Scientist: A tryptophan in a loop of the target stands out at this site, with helices and strands around it. The target is a polyketide cyclase from Companilactobacillus, and its partner is a 64-residue minibinder.

The target sequence is: MKKLFENEILIKADKNTVKKFLLEVPNLLKWNWAIGNIKEISDRTYAIHRDVNALNKDEIVEIKQNNSDEIIFQSTTGTLEYQLVFQLNEESGFTRITEQLYPTNDLKLPLALFAPIVKNAFNQNLHALKNLLELQVTKM

The starting binder is: MKTYPTAEDMVAEVTPEQKKAQVKLAEKILEELKNPKIRELYSFLGGLVPTYDSVKRRKKLLEQ

This is the structural model for those sequences.
């Protein structure tokens, strides 16, 4: 698999908090602003619907973890199929996220030419995520 | 078949402080998308990236 882009962000929250938030897939609706609806198909498999005509208007996402510090969103059935890989590293009690996108199907588009724009858009999503996690009320 | 809430339902769970910060982020994104070449590329890549219209819609939702 060839990486389309990589992003990195430091979030001032502990790793377990960040991991739990990412694994609760409906939370995507709070920080990924392209998504209109999420429906659970089975325990780790979700249908994602976007309200606009889009390259991936509908897709199926499976959540995978190869280890406790890695979260993989595997997308299929959309026009672009991909793995979105989050690696979480503790940094002085905070969390550094590395986000990597790997296309897994053969599009007829020269997708690599659009990598800087896609990278920037995903980075903007990471800032929305950082925003939610750093401004979260941590007490009951 | 189970259904999860919509974006409207989940944004209602976002705190006022978080909403204010997200509105500022949305405004920054919309400023970048004033360039019609960039906006067209975002529209073409819709589904990977939020479109101009989806960011506007989210900003309006956050401001309620």
């Amino acid at each position: 698999m060839k990486k389309l882009f990589e992003n990195e962000i430091l979030i001032k929250a502990d790793k377990n908090t960040v991991k739990k938030f990412l694994l609760e897939v409906p939370n995507l609706l709070k920080w990924n602003w392209a998504i209109g609806n999420i429906k659970e198909i089975s325990d780790r498999t979700y249908a994602i619907h976007r309200d606009v005509n889009a390259l991936n208007k509908d897709e199926i996402v499976e959540i995978k973890q190869n280890n406790s510090d890695e979260i993989i969103f595997q997308s299929t059935t959309g026009t672009l199929e991909y793995q979105l890989v989050f690696q979480l590293n503790e940094e002085s009690g905070f969390t550094r996220i590395t986000e990597q996108l790997y296309p897994t199907n053969d599009l007829k588009l020269p997708l690599a030419l659009f990598a800087p724009i896609v990278k920037n858009a995903f980075n903007q999503n990471l800032h929305a995520l950082k925003n939610l996690l750093e401004l979260q009320v941590t007490k009951m | 078949m189970k259904t999860y809430p919509t974006a409207e339902d989940m944004v209602a769970e976002v705190t006022p402080e978080q909403k204010k910060a997200q509105v500022k982020l949305a405004e920054k994104i919309l400023e970048e998308l004033k360039n019609p070449k960039i906006r067209e590329l975002y529209s073409f890549l819709g589904g990977l990236v939020p479109t101009y219209d989806s960011v506007k819609r989210r900003k309006k939702l956050l401001e309620q």

Colleague: That tryptophan is the target's Trp33. All structures and binding outcomes here are computed predictions, not measurements. Each step makes replacements in the reference, the best binder so far, initially the starting design.

Scientist: True or false: p.Glu17Thr with p.Gly47Asp is predicted to favor binding.

Colleague: False; the pair is predicted to disfavor it. Binder position 17, in helix 2, still touches target Leu135. Loop residue Asp47 keeps its backbone hydrogen bond to target Arg50 and adds contact with Asn56, but binder Gly46 loses its backbone bond to target Leu55. The loop may need glycine's flexibility, though neither replacement is isolated.

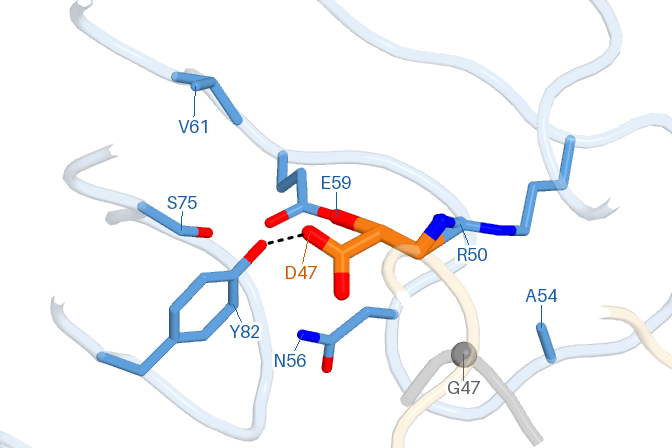
Position 47 in p.Gly47Asp near target Arg50 and Asn56, with old side chains gray, new ones orange and target residues blue. Dashes in these pictures mark polar contacts in a single prediction; only those that persist from model to model count as bonds in the text.

Scientist: Does predicted binding rise after p.Tyr4Pro with p.Arg58Asp?

Colleague: No, it falls sharply, and the variant cannot be placed reliably. In the reference, the binder's loop residue Tyr4 lies against target Pro26 and Tyr46 and hydrogen-bonds to Glu40 and the Ile38 backbone. Binder Arg58, in helix 4, rests on target Trp33 and bonds to the Leu29 backbone. Proline lacks a backbone NH and aspartate lacks arginine's reach, so either could be responsible.

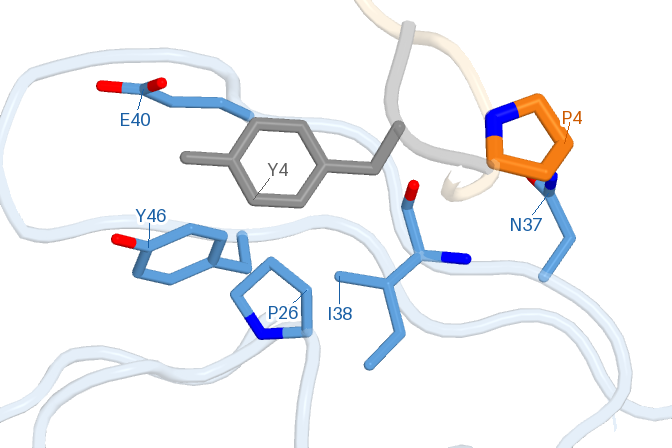
The p.Tyr4Pro replacement laid onto the earlier pose, near target Pro26, Ile38, Glu40 and Tyr46.

Scientist: Would the p.Lys2Arg variant bind less well than the reference?

Colleague: No, about as well, by prediction. Lys2, in the binder's opening loop, only grazes target Lys39 and Glu40, and arginine finds no lasting partner. A swap that preserves charge at the periphery probably matters little. Such ties leave the reference unchanged.

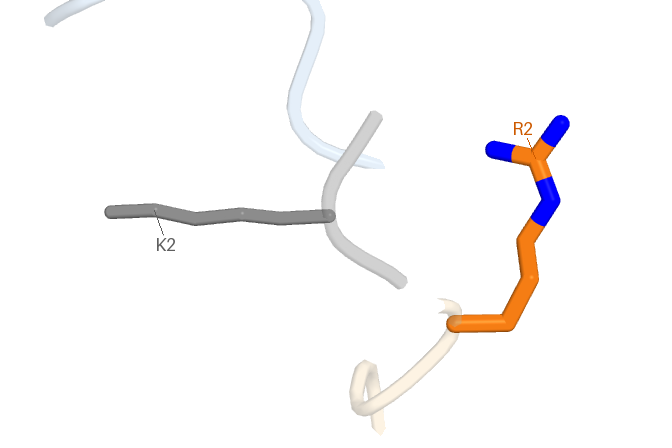
The p.Lys2Arg replacement, with the old binder laid onto the new pose and no target residue close enough to draw.

Scientist: True or false: p.Leu25Ile would favor binding.

Colleague: False; predicted binding is essentially unaffected. In binder helix 2, either side chain sits against target Trp33, His127 and Ala128, although binder Val55 slips off Trp33. The patch seems to accept both aliphatic shapes.

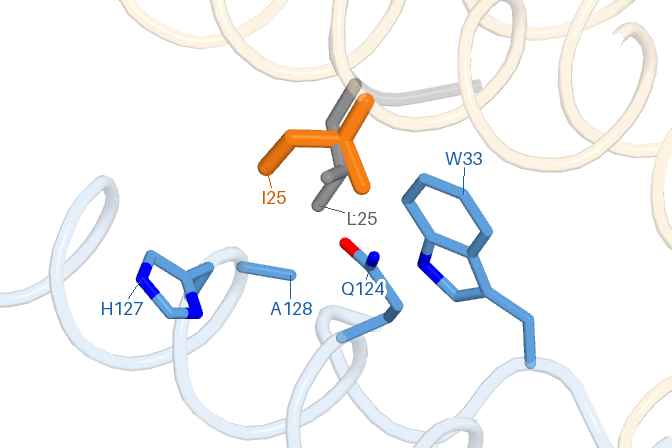
The p.Leu25Ile replacement beside target Trp33, His127 and Ala128.

Scientist: Does binding rise after p.Ala21Ser with p.Gly47Asp?

Colleague: No, it is predicted to fall steeply, with no dependable pose. Binder Ala21, in helix 2, had rested against target Asn131, while the Gly47 backbone bonded to target Arg50. Serine is more polar and less helix-friendly than alanine, but Asp47 is also in an earlier losing pair, so the blame cannot be assigned.

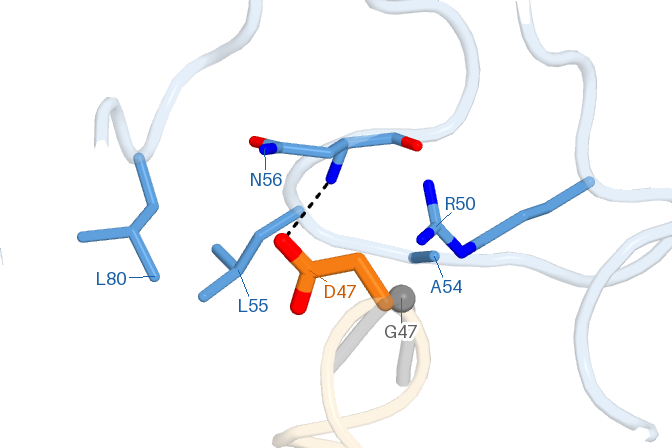
The p.Gly47Asp replacement near target Arg50, Leu55, Asn56 and Leu80.

Scientist: Would p.Glu13His with p.Leu62Val bind less well?

Colleague: Yes, the prediction is weaker. Binder Glu13, in helix 1, forms a salt bridge with target Lys30, which the mostly neutral histidine cannot replace. In helix 4, Leu62 only brushes target Trp33 and valine loses touch; binder Ile29 also leaves that ring. The lost charge pair is a plausible cause, though not an isolated one.

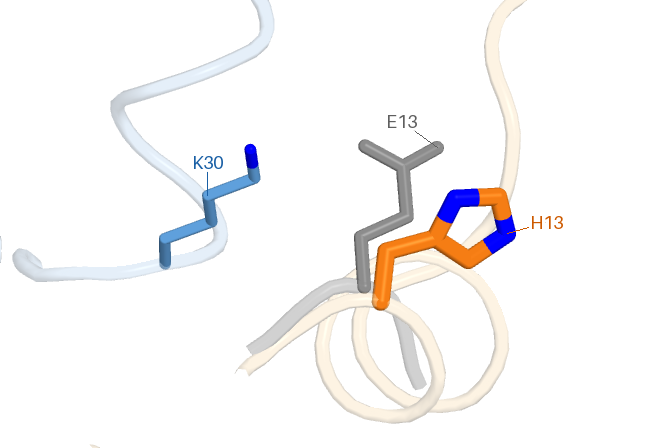
The p.Glu13His replacement beside target Lys30.

Scientist: True or false: p.Leu25His with p.Arg57Leu would favor binding.

Colleague: False; they are expected to weaken it. Binder His25 keeps target Trp33 and Ala128, gives up His127, and gains packing and a backbone hydrogen bond at Gln124. Binder position 57, in helix 4, loses its faint contact with target Asp51 and Val52. Burying a polar ring may cost more than the new bond repays, but losing arginine's charge could also matter.

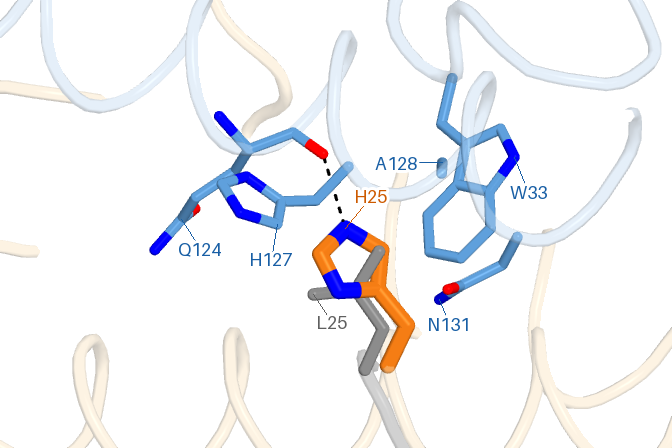
The p.Leu25His replacement among target Trp33, Gln124, His127 and Ala128.

Scientist: Does binding rise after p.Glu32Met?

Colleague: No, the prediction stays flat. Binder Glu32, in helix 2, hydrogen-bonds to target Gln124, whereas methionine merely skims Gln124 and Asn120. That bond appears dispensable, perhaps because water competes for it.

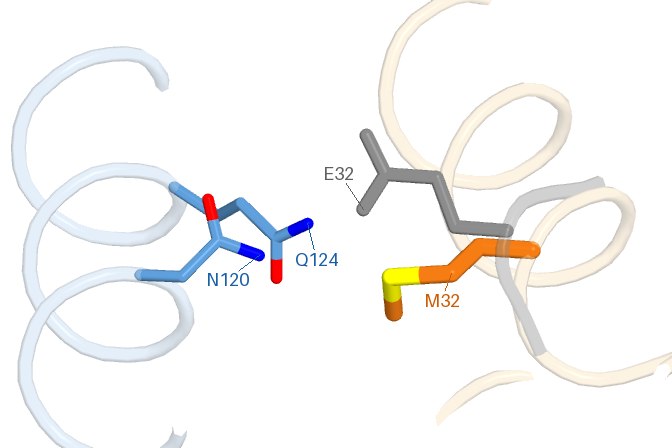
The p.Glu32Met replacement near target Asn120 and Gln124.

Scientist: Would p.Met1Leu with p.Arg57Gln bind less well?

Colleague: No, about equally well in the prediction. The binder's terminal Met1 touches target Lys39, and Arg57 lies at the fringe of target Asp51 and Val52. Neither new side chain holds a contact, suggesting these edges contribute little.

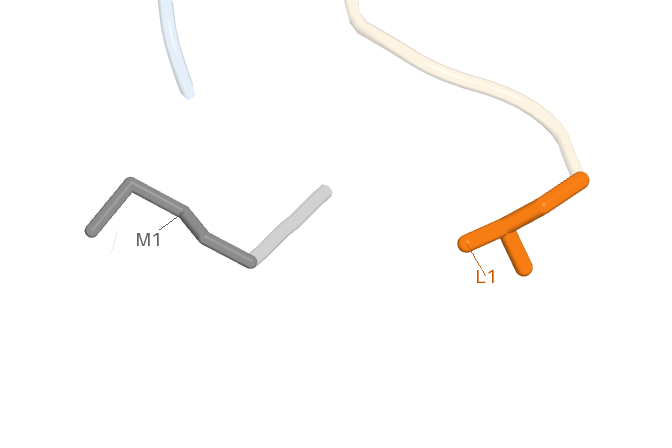
The p.Met1Leu replacement, with the old binder laid onto the new pose and no target residue within drawing range.

Scientist: True or false: p.Tyr42Phe would favor binding.

Colleague: False; predicted binding drops. The ring, in binder helix 3, stays against target Ile117 and Ala121, but removing the hydroxyl removes the hydrogen bond to Asn120. Binder Phe44 also loses target Phe114, while binder Leu48 gains target Phe122. The hydroxyl may help seat this helix.

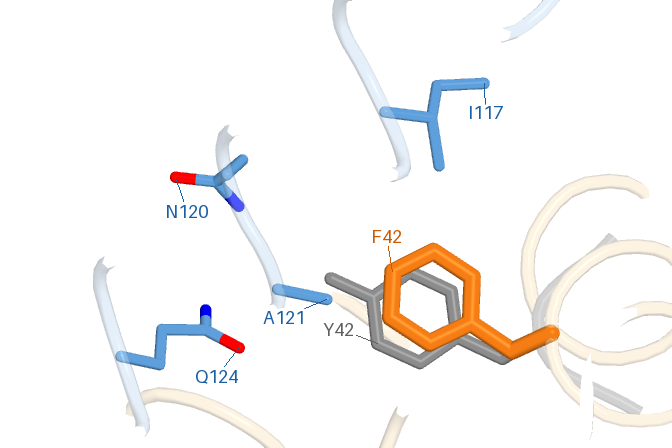
The p.Tyr42Phe replacement beside target Ile117, Asn120 and Ala121.

Scientist: Does binding rise after p.Gln22Ala?

Colleague: No, it falls in the prediction. From binder helix 2, Gln22 spans target Trp33 and Leu132. Alanine reaches only Trp33, and binder Val55 comes off that ring too. The shorter side chain probably leaves a gap.

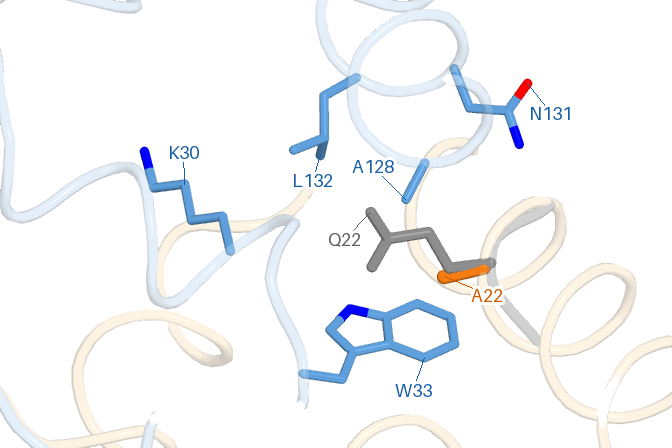
The p.Gln22Ala replacement near target Trp33, Ala128 and Leu132.

Scientist: Would p.Glu17Arg with p.Ile29Ala bind less well?

Colleague: No, it is expected to bind about as well. Binder position 17 still leans on target Leu135 despite the charge reversal. Further along helix 2, Ile29 contacts target Trp33 and Gln124, while alanine scarcely reaches Gln124. Neither original side chain seems essential, unless the effects cancel.

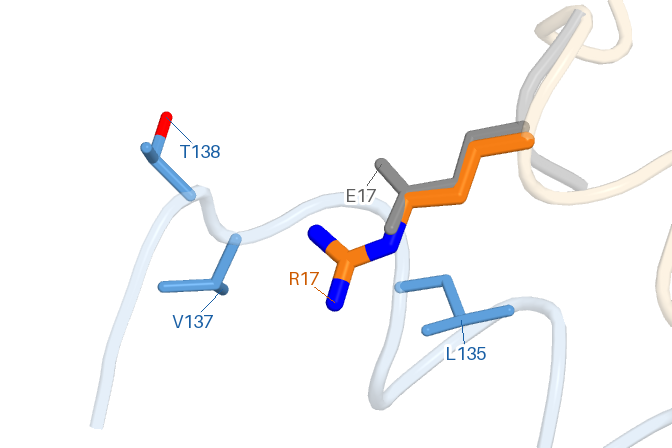
The p.Glu17Arg replacement near target Leu135, Val137 and Thr138.

Scientist: True or false: p.Gln18Asp would favor binding.

Colleague: False; it is predicted to be far worse, and the pose becomes uncertain. Gln18, early in binder helix 2, lies against target Leu132 and Leu135 and hydrogen-bonds to the Leu132 backbone. Aspartate is shorter, cannot donate that bond, and would bring charge against leucines, all of which could explain the loss.

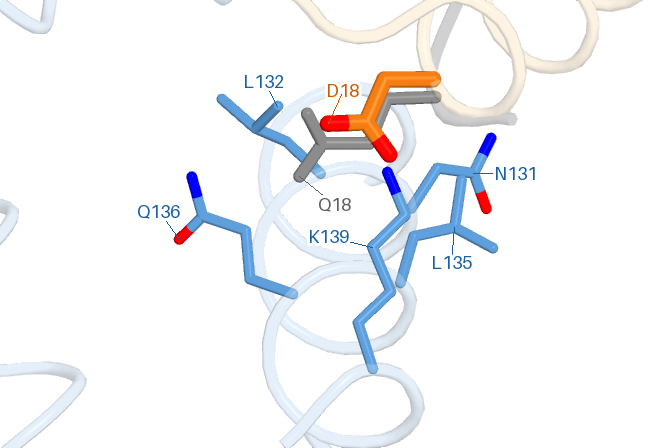
The p.Gln18Asp replacement near target Asn131, Leu132 and Leu135.

Scientist: Does binding rise after p.Gln22Glu?

Colleague: No, predicted binding falls a long way, and no trustworthy pose emerges. Glutamate nearly matches glutamine's shape, but trades a hydrogen-bond donor for a charge between target Trp33 and Leu132. Taken with the alanine result, this suggests the position needs both length and a neutral amide.

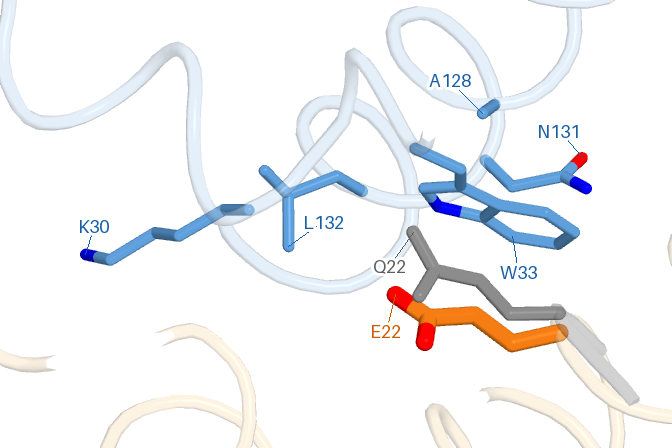
The p.Gln22Glu replacement among target Lys30, Trp33, Ala128 and Leu132.

Scientist: Would p.Met10Gln bind less well?

Colleague: No, the predictions are about level. From binder helix 1, glutamine covers target Pro26, Leu29 and Lys30 as methionine does, although binder Ala7 loses its backbone bond to target Gly36. Length may count for more than hydrophobicity here.

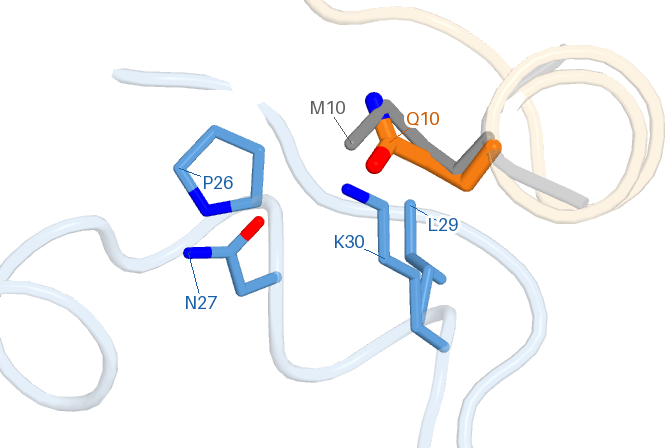
The p.Met10Gln replacement against target Pro26, Leu29 and Lys30.

Scientist: True or false: p.Ile29Leu would favor binding.

Colleague: True; the predicted gain is large, and this becomes the reference. The binder's new leucine keeps target Gln124 but leaves Trp33. Far away, binder Pro5 gains a backbone bond with target Ile38, binder Thr6 meets target Asn37, and binder Tyr4 releases target Pro26 and Glu40. Local contacts do not explain the gain. Leucine suits helices better than isoleucine, but so does alanine, which brings no gain in its pair, so side-chain size may matter too.

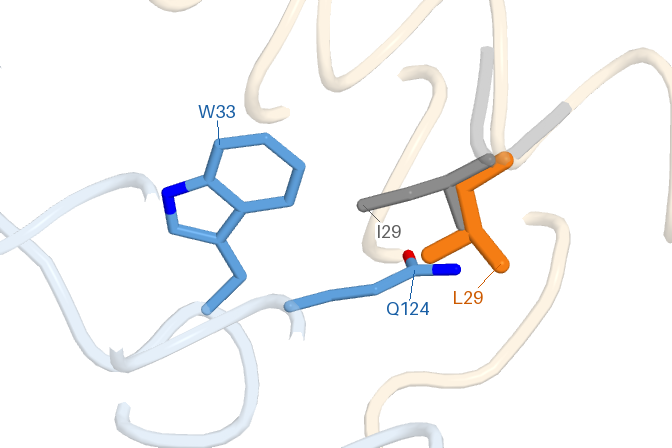
The p.Ile29Leu replacement near target Trp33 and Gln124.

Scientist: Does binding rise after p.Thr15Trp with p.Gly47Tyr?

Colleague: No, it drops greatly in the prediction, leaving the placement unreliable. Both are binder loop positions: Thr15 hardly reaches target Leu135, and Gly47 bonds through its backbone to target Arg50. Either bulky ring might disturb its loop. Every variant lacking Gly47 fares worse, though always with another replacement present.

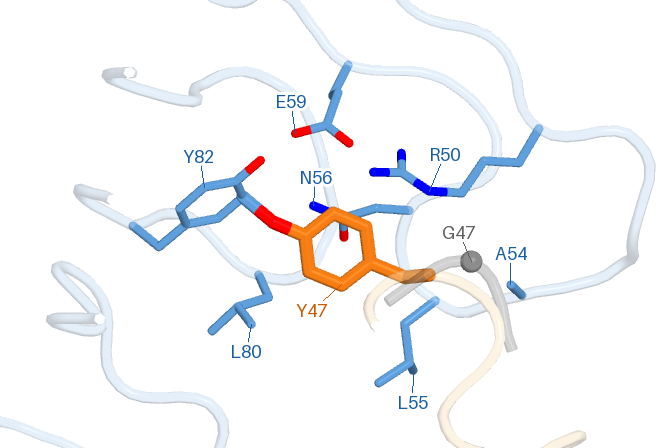
The p.Gly47Tyr replacement near target Arg50, Leu55, Asn56 and Tyr82.

Scientist: Would p.Tyr4Asn with p.Ser54Gln bind less well?

Colleague: No, it is predicted to bind better, and both are kept. In this reference, binder Tyr4 just rests on target Lys39; asparagine retains that and hydrogen-bonds to target Asn37. In helix 4, Ser54 only grazes target Trp33 and Asp51, whereas the longer glutamine bonds to the Ala34 backbone and touches Val52. Either amide could supply the gain, which comes despite binder Tyr42 losing its bond to target Asn120 and binder Leu48 and Val49 losing some packing.

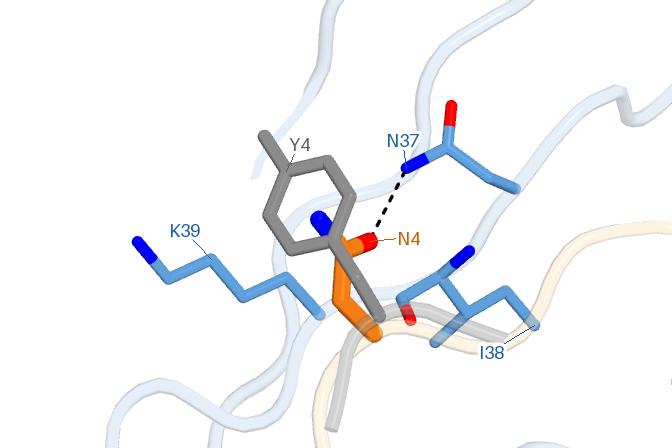
The p.Tyr4Asn replacement beside target Asn37, Ile38 and Lys39.

Scientist: Which design is best overall?

Colleague: The one carrying p.Tyr4Asn, p.Ile29Leu and p.Ser54Gln. Its modelled interface is confident, and it is predicted to bind far better than the start.

Its sequence is: MKTNPTAEDMVAEVTPEQKKAQVKLAEKLLEELKNPKIRELYSFLGGLVPTYDQVKRRKKLLEQ

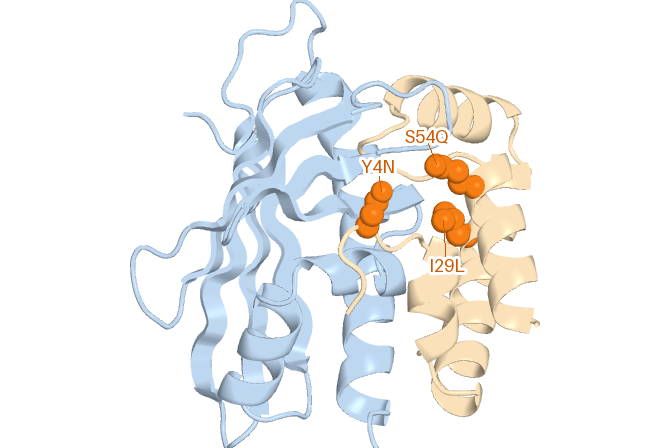
The final complex, with the target pale blue, the binder pale orange and side chains differing from the start as orange spheres.

Scientist: What does this target want from a binder?

Colleague: The predictions favor neutral glutamines at binder positions 18 and 22. Gln18 meets target Leu132 and Leu135, while in the final model Gln22 hydrogen-bonds to target Trp33 and the backbones of Lys30 and Ala128. Helix 2 also does well with an aliphatic residue at 25 and leucine at 29, and helix 3 with tyrosine rather than phenylalanine at 42.

Binder Leu41, Phe44 and Leu45 cover the hydrophobic patch around target Phe114, though no step probes them. Evidence from paired replacements supports keeping binder Gly47, Glu13 opposite target Lys30 and Arg58 on target Trp33, and placing amides at 4 and 54. Binder positions 1, 2, 10 and 32 look tolerant. Above all, the predictions disfavor an acidic side chain at 18 or 22, and they also argue against shortening 22 or putting charge or bulk at 47.